Editing a minibinder against a DUF5666 protein

The target is a DUF5666 domain-containing protein from Sandaracinus amylolyticus.

Target sequence: MLRRSFVALLALPVFASSARAQDATVTGTIERIDTAQNAIVIRAASGERTGRLSPQTLITIDGFPGDVRDLRPGQQVSAQFALTRGGATRSDVVRIDVRTR

Starting binder: MREFIEELARKLPPSGRRFLRDKIGGQPLETPEDVDALYERIRAQYPGAPSVNWPPLRAIFEALREYLERQQ

In silico complex, binder last:
């Protein structure tokens, strides 16, 4: 029987939750995309969130690798944002997963 | 090869068709090893990502590899 769960018995589970608050995943709908400005606006329950797109942004469409050209307003997405760089009004988008079904 | 790619694309949802055409159709895939190398590059780009649906993606590359094996 596997007993490796005792390795995760460190009394530090709280440590992970507090350190990860800023790297939240936002679920919502693409409101608009500005490819000239490399920006995407996502409408979520908490409000609109603007992100910066880059060549490093990982994009999937229904489980297939994709790119910015596949993104459309109205698509349901889950987007992971990076930490805000000092004073920036937008956050870099690490990953966008689109579901069209 | 191009005709084969179009045959595969007809069986895929729009996102899969675009993937196949954008990532495969522009590549000079001449040997089965070229297919394996491309697949490994994509796996390295998306390491352990639960959002990628690997089974159908892997099936596409297996079909491409097999096609090229039969051409040799």
């Amino acid at each position: 029987m596997l007993r490796r769960s005792f390795v995760a018995l460190l009394a530090l589970p709280v440590f992970a939750s507090s350190a990860r608050a800023q790297d939240a995943t936002v679920t919502g709908t693409i409101e608009r995309i500005d490819t000239a400005q490399n920006a995407i606006v996502i409408r979520a329950a908490s409000g609109e969130r603007t992100g910066r797109l880059s060549p490093q942004t990982l994009i999937t469409i229904d489980g297939f690798p994709g790119d910015v050209r596949d993104l459309r307003p109205g698509q349901q997405v889950s987007a992971q944002f990076a930490l805000t760089r000092g004073g920036a009004t937008r956050s870099d988008v690490v990953r966008i997963d689109v579901r069209t079904r | 090869m191009r005709e084969f790619i179009e045959e595969l694309a007809r069986k895929l949802p729009p996102s899969g068709r675009r993937f196949l055409r954008d990532k495969i159709g522009g590549q000079p895939l001449e040997t089965p090893e070229d297919v394996d190398a491309l697949y490994e590059r994509i796996r390295a780009q998306y390491p352990g990502a639960p959002s990628v649906n690997w089974p159908p993606l892997r099936a596409i590359f297996e079909a491409l590899r097999e096609y090229l094996e039969r051409q040799q």

Nothing here was measured in a lab: every structure and every outcome is a computed prediction.

Problem 1. Binder Q45, in helix 3, grazes target L58. Would Q45M be a predicted step backward?

Solution. Yes, modelled binding worsens. The variant cannot be placed reliably on the target, so its contacts offer no explanation. The starting design remains the running best.

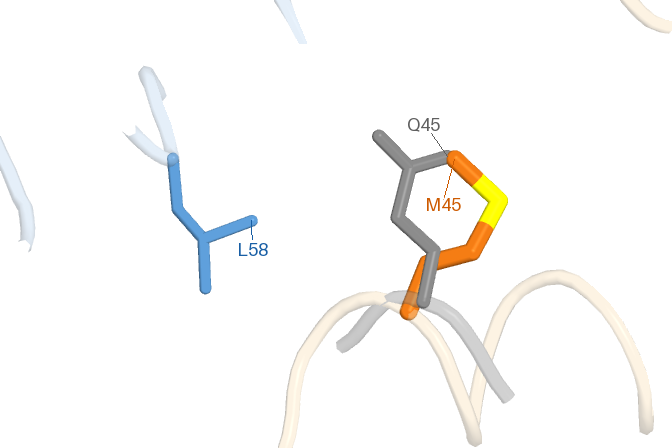
Q45M beside target L58, with the old side chain gray, the new one orange and target residues blue. Each close-up shows one of several predicted models, with close polar atoms joined by dashes; the text counts only contacts that most of the models share.

Problem 2. In the binder's loop after helix 3, A49 has no steady contact, while S51 packs against and hydrogen-bonds to target D97. Evaluate A49I with S51A: is the predicted binder better, worse or equivalent?

Solution. Equivalent, so neither edit is kept. The binder sits differently, with I49 against target F64 and A51 making no steady contact. The new hydrophobic contact may offset the lost hydrogen bond.

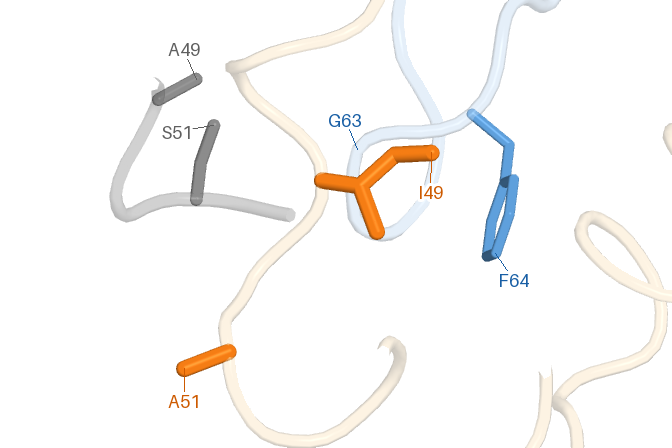
A49I and S51A near target G63 and F64, with the old binder laid onto the new pose.

Problem 3. Binder D22, in helix 2, lies near target D67, another negative charge. Would D22R be predicted to bind more weakly than the running best, or more strongly?

Solution. More weakly, most likely, and it is dropped. Reversing the charge ought to relieve repulsion, yet no dependable pose emerges, and the cause is unclear.

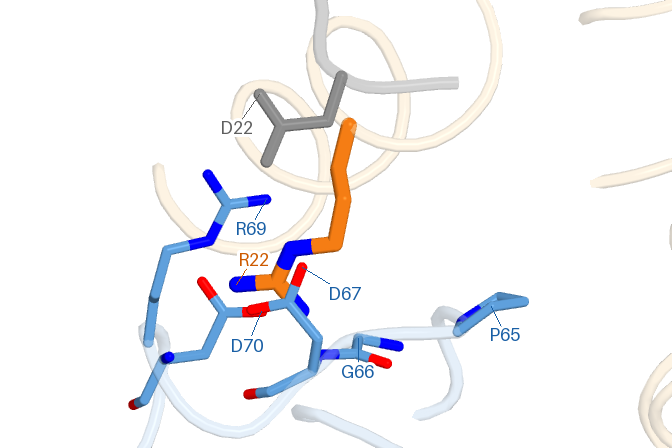
D22R near target D67, R69 and D70, with the variant laid onto the earlier pose.

Problem 4. Binder F19, in helix 2, packs against target F64 and P65, and loop residue V52 brushes target T60 and G63. Categorise F19L with V52L: predicted to enhance affinity, reduce it or be neutral?

Solution. Affinity-reducing, with no trustworthy pose, so both are discarded. Leucine may cover the target's two rings less well than phenylalanine, but V52L could also be responsible.

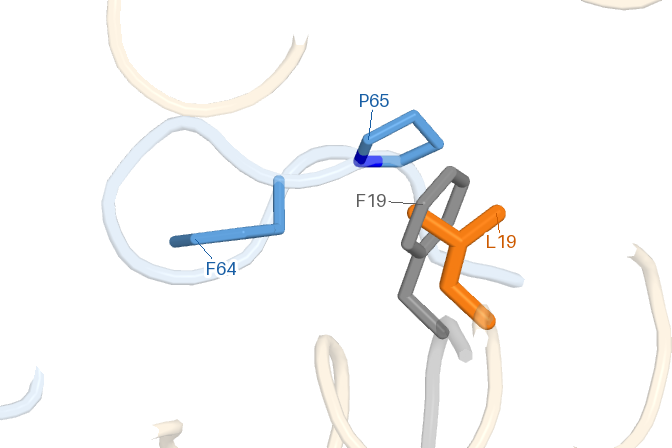
F19L beside target F64 and P65.

Problem 5. Binder R58, in helix 4, has no steady target contact. Would you expect R58E to help the binder engage?

Solution. No, it should hinder engagement, and R58 stays. The modelled placement becomes uncertain. Added negative charge might suit this acidic target patch poorly, but no contact shows that.

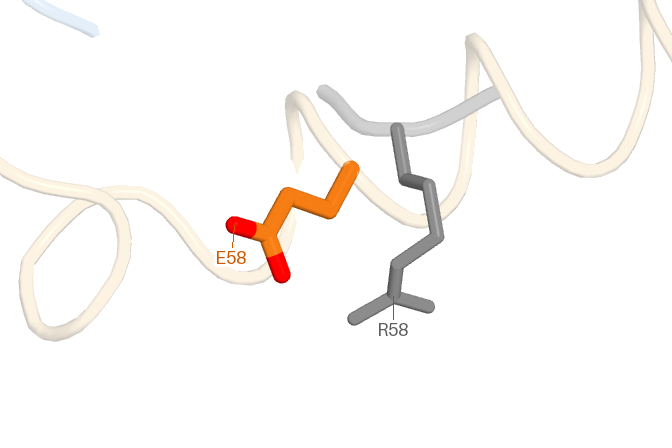
R58E, with no target residue close enough to draw.

Problem 6. Neither binder P50, in the loop, nor P56, in helix 4, steadily touches the target. Would P50E with P56R be a predicted step backward?

Solution. No, a step forward, and both edits enter the running best. E50 makes no steady contact, but R56 packs against target F64 and hydrogen-bonds to the backbone of target D62. That reach is a plausible source of the gain, though this round cannot separate the edits.

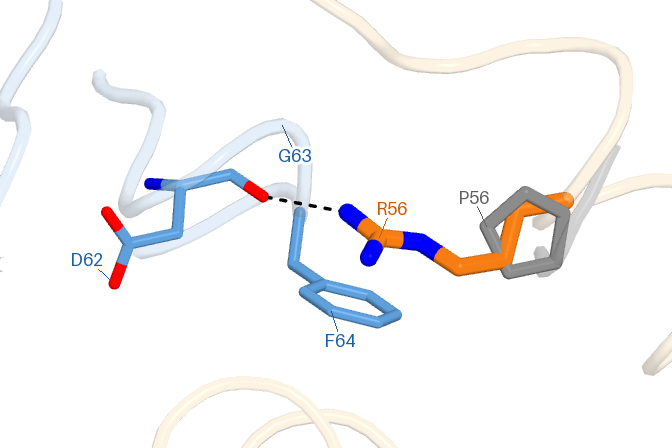
P56R beside target D62, G63 and F64.

Problem 7. Binder G16, in helix 2, grazes target F64. Loop residue N53 rests on target G63, and their backbones share a hydrogen bond. Evaluate G16T with N53D: better, worse or equivalent in the prediction?

Solution. Equivalent, and neither is kept. D53 preserves both contacts, as a bond between backbones needs no particular side chain. Binder T16 and L57 now pack on target F64, while binder S15 leaves target I61, perhaps an even trade.

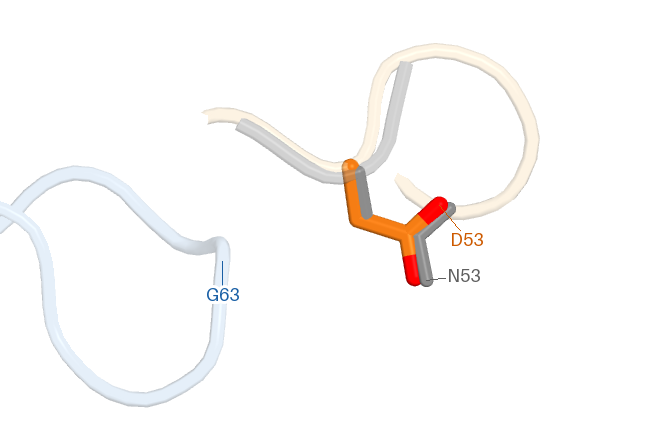
N53D beside target G63.

Problem 8. Binder S51 hydrogen-bonds to target D97, and binder N53 pairs with the backbone of target G63. Would S51E with N53I be expected to bind more weakly or more strongly?

Solution. More weakly, most likely, so both are dropped. The pose shifts: E51 forms a salt bridge with target R95, and I53 packs on target P65. Both original hydrogen bonds vanish, and binder Y46 loses target L58 and I59. The new contacts apparently cannot repay those losses.

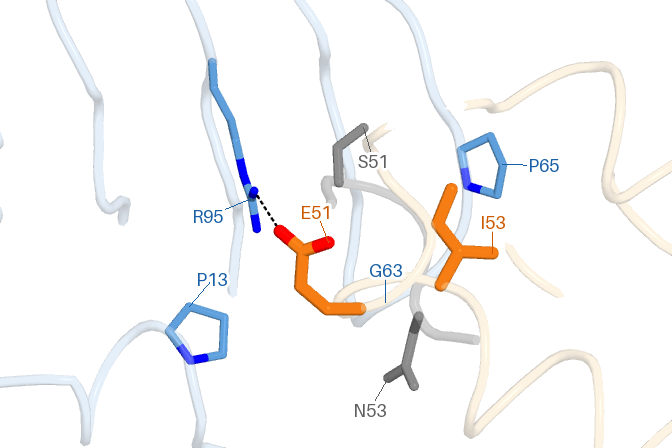
S51E and N53I near target G63, P65 and R95, with the old binder laid onto the new pose.

Problem 9. Binder L57, in helix 4, packs against target P65. Categorise the predicted effect of L57I: affinity-enhancing, affinity-reducing or neutral?

Solution. Affinity-reducing, so L57 stays. I57 reaches both target F64 and P65, but binder S15 loses its hydrogen bond to target D62, and binder N53 stops packing on target G63. Isoleucine branches nearer the backbone, which may disturb the surrounding fit.

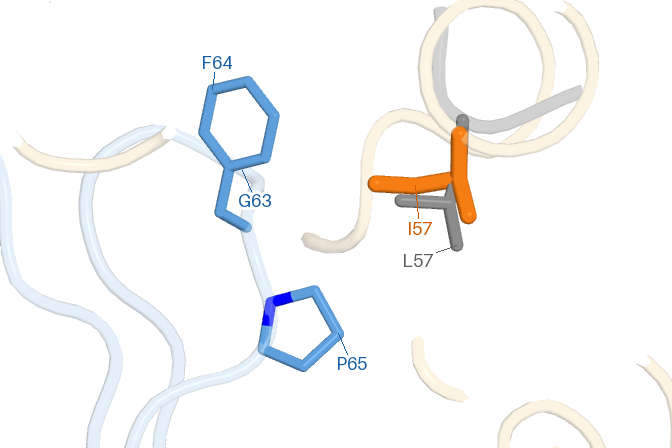
L57I beside target G63, F64 and P65.

Problem 10. Binder S15, in helix 2, packs on target I61 and hydrogen-bonds to target D62. Loop residue Y46 lies across target L58, T60 and P65, bonding to the backbone of target I59. Would you expect S15Y with Y46N to help engagement?

Solution. No, it should hinder, and neither is kept. In a shifted pose, Y15 packs on target I61, F64 and D70 and hydrogen-bonds to D70 and the P65 backbone. N46 only skims target P65 and G66, and the binder loop loses its hydrogen bonds to target D97 and G63. Removing the broad ring at 46 may cost more than Y15 supplies.

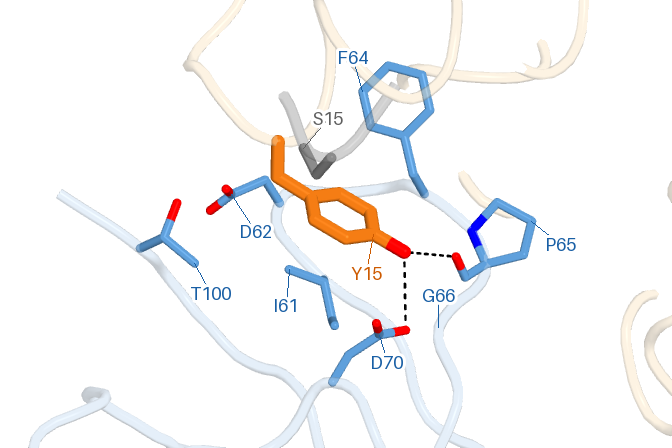
S15Y near target I61, F64, P65 and D70.

Problem 11. Binder R56 packs on target F64 and hydrogen-bonds to the backbone of target D62. Would R56M be a predicted step backward?

Solution. No, a step forward, and M56 joins the running best. The hydrogen bond goes, but M56 still packs on target F64, now joined by binder L57. This suggests that the position chiefly needs a long, flexible side chain offering nonpolar surface to the ring.

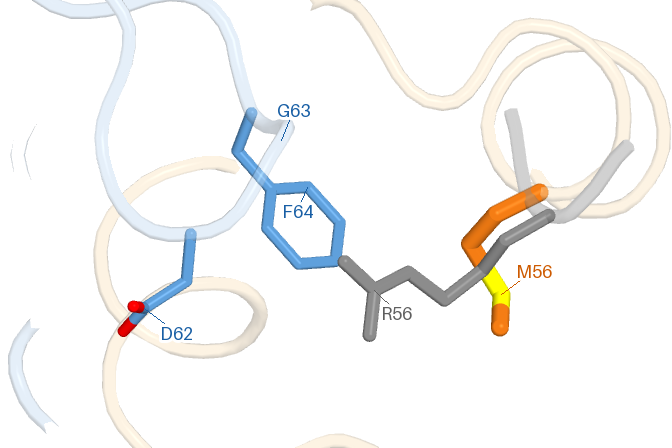
R56M beside target D62, G63 and F64.

Problem 12. Binder R18, in helix 2, forms a salt bridge with target D70 but lies near the like charge of target R72. Binder N53 pairs with target G63. Evaluate R18V with N53K: better, worse or equivalent in the prediction?

Solution. Equivalent, so the running best stands. V18 has no steady contact, while K53 keeps the pairing and adds a hydrogen bond to the backbone of target D62. Binder K23 takes over the bridge to target D70, which may make R18 dispensable.

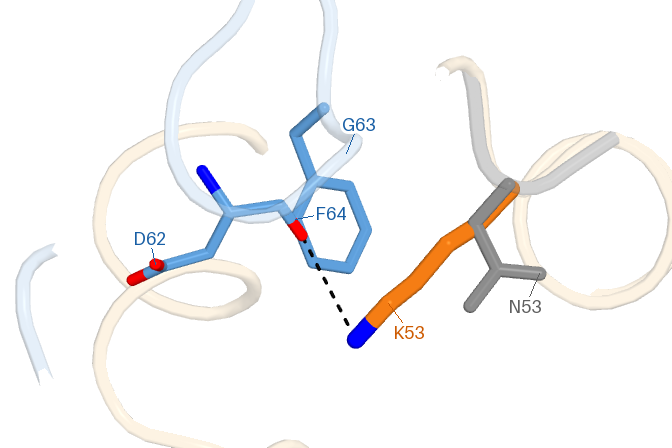
N53K beside target D62, G63 and F64.

Problem 13. In the running best, binder D22 sits near negatively charged target D70. On this background, would D22R be predicted to bind more weakly or more strongly?

Solution. Probably neither, and D22 stays. R22 gains a salt bridge with target D70 but approaches positively charged target R69, so attraction and repulsion may cancel. The same edit did harm in round 3, which shows that its effect depends on the rest of the binder.

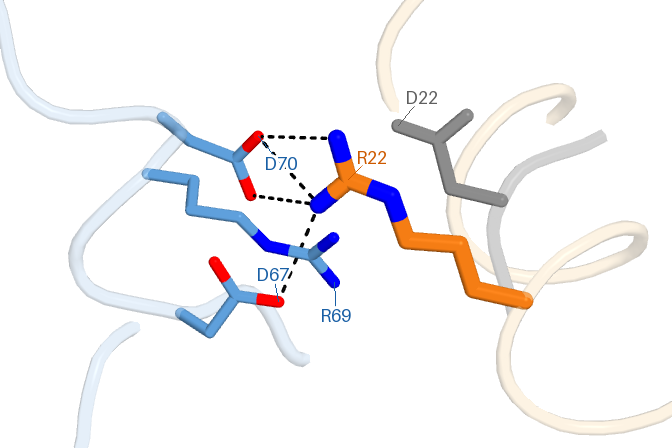
D22R near target D67, R69 and D70.

Problem 14. Binder I42, in helix 3, brushes target P65. Binder Y46 packs on target L58, I59, T60 and P65, and hydrogen-bonds to the backbones of target I59 and G66. Categorise I42P with Y46V: predicted to enhance affinity, reduce it or be neutral?

Solution. Strongly affinity-reducing, and both are discarded. P42 still brushes target P65, but V46 retains only target L58. Valine lacks tyrosine's reach and hydroxyl, and proline may also distort the helix, so either edit could contribute.

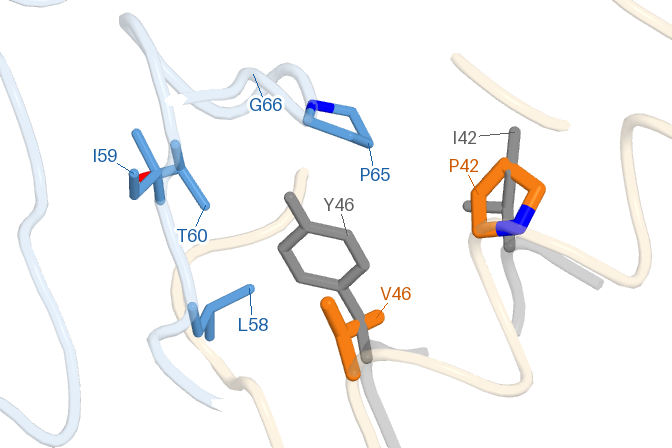
I42P and Y46V near target L58, I59, T60, P65 and G66.

Problem 15. Binder A49 has no steady contact, and binder S51 packs against and hydrogen-bonds to target D97. Would you expect A49G with S51T to help engagement?

Solution. No, it should hinder, so neither is kept. T51 preserves both contacts and G49 grazes target R95, but binder Y46 loses its bond to the target G66 backbone. Glycine may loosen the loop, or threonine's extra methyl may crowd it.

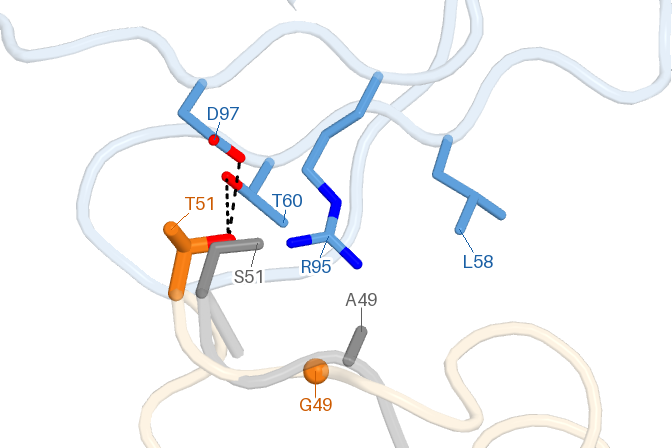
A49G and S51T near target T60, R95 and D97.

Problem 16. Binder D22 lies near the like charge of target D70, and binder N53 pairs with target G63. Would D22G with N53T be a predicted step backward?

Solution. Yes, modelled binding worsens sharply, and both are dropped. G22 has no steady contact and T53 keeps the pairing, so the contacts do not explain the fall. Glycine might destabilise helix 2, or a branched residue might strain the loop.

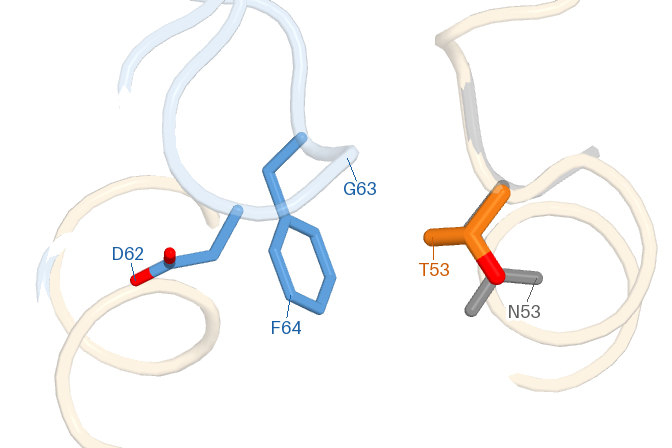
N53T beside target D62, G63 and F64.

Problem 17. Binder S51 still packs against and hydrogen-bonds to target D97. Evaluate S51A alone: better, worse or equivalent in the prediction?

Solution. Worse, so S51 stays. A51 retains the packing but cannot form the hydrogen bond, which points to the hydroxyl's value. In round 2, A49I and the different pose may have masked this loss.

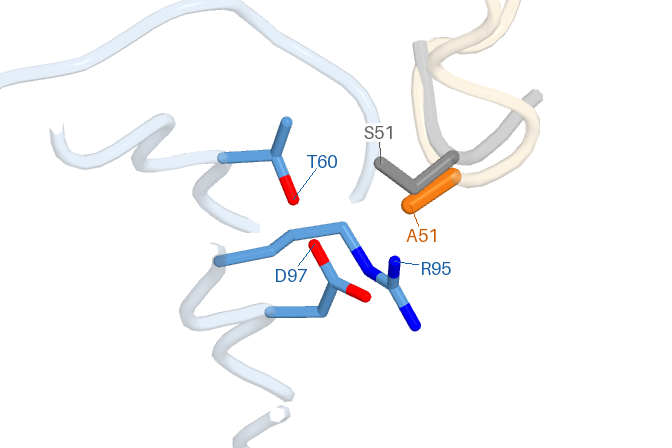
S51A near target T60, R95 and D97.

Problem 18. Binder S15 packs on target I61, D62 and F64 and hydrogen-bonds to D62. Binder Y46 spans target L58 to T60 and P65, bonding to the I59 and G66 backbones. Would S15K with Y46W be expected to bind more weakly or more strongly?

Solution. More weakly, most likely, and neither is kept. K15 forms a salt bridge with target D62 and bonds to the target T100 backbone, but leaves I61 and F64. W46 holds only target P65 and the bond to I59. Lost packing at both positions may outweigh the new polar contacts.

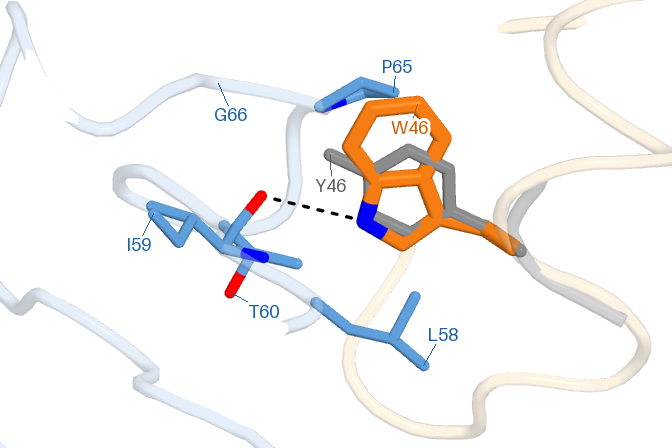
Y46W near target L58, I59, T60, P65 and G66.

Problem 19. Binder S15 touches target I61, D62 and F64, while binder I60, in helix 4, grazes target F64. Categorise S15Q with I60F: predicted to enhance affinity, reduce it or be neutral?

Solution. Affinity-enhancing, and both are kept. Q15 packs on target I61 and F64 and hydrogen-bonds to the target P65 backbone. Binder P13 gains target D62 and binder V52 gains target P65, though Y46 loses target T60 and its bond to I59. Glutamine's reach may help, but F60, despite having no steady target contact, could contribute through the binder's own packing.

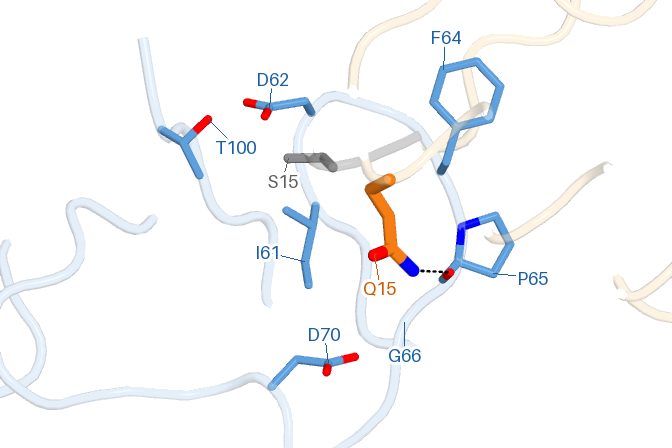
S15Q near target I61, D62, F64 and P65.

The best design overall carries S15Q, P50E, P56M and I60F. It is predicted to bind far better than the start, with a confidently modelled interface.

Final binder: MREFIEELARKLPPQGRRFLRDKIGGQPLETPEDVDALYERIRAQYPGAESVNWPMLRAFFEALREYLERQQ

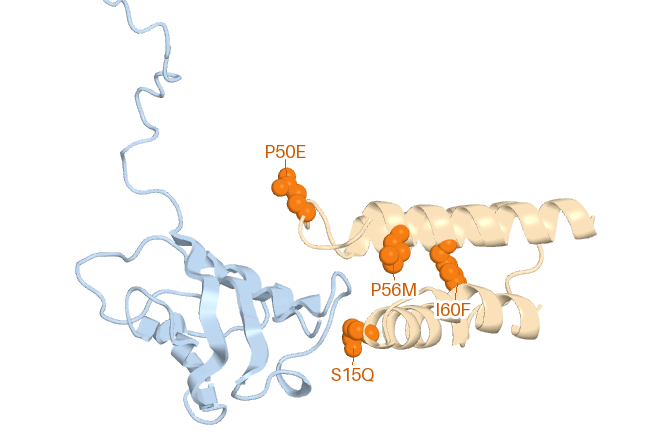
The final complex, with the target pale blue, the binder pale orange and side chains that differ from the start as orange spheres.

The predictions favor a binder that surrounds target F64 and P65 with nonpolar surface. Binder P13, F19, V52, M56 and L57 supply it, with methionine preferred to arginine at 56 and leucine to isoleucine at 57. Glutamine at 15 combines packing with a hydrogen bond to the target backbone. Tyrosine at 46 spans target L58 and P65, and every variant replacing it fares worse, although each carries a second edit.

Two polar contacts appear worth preserving: the small hydroxyl of binder S51 against target D97, and the backbone bond from binder position 53 to target G63. Variants with aspartate or lysine at 53 hold level, whereas those with branched isoleucine or threonine fall back. The predictions discourage Q45M and R58E, suggest caution with glycine or proline in helices, and give little reason to chase salt bridges, especially at the expense of packing.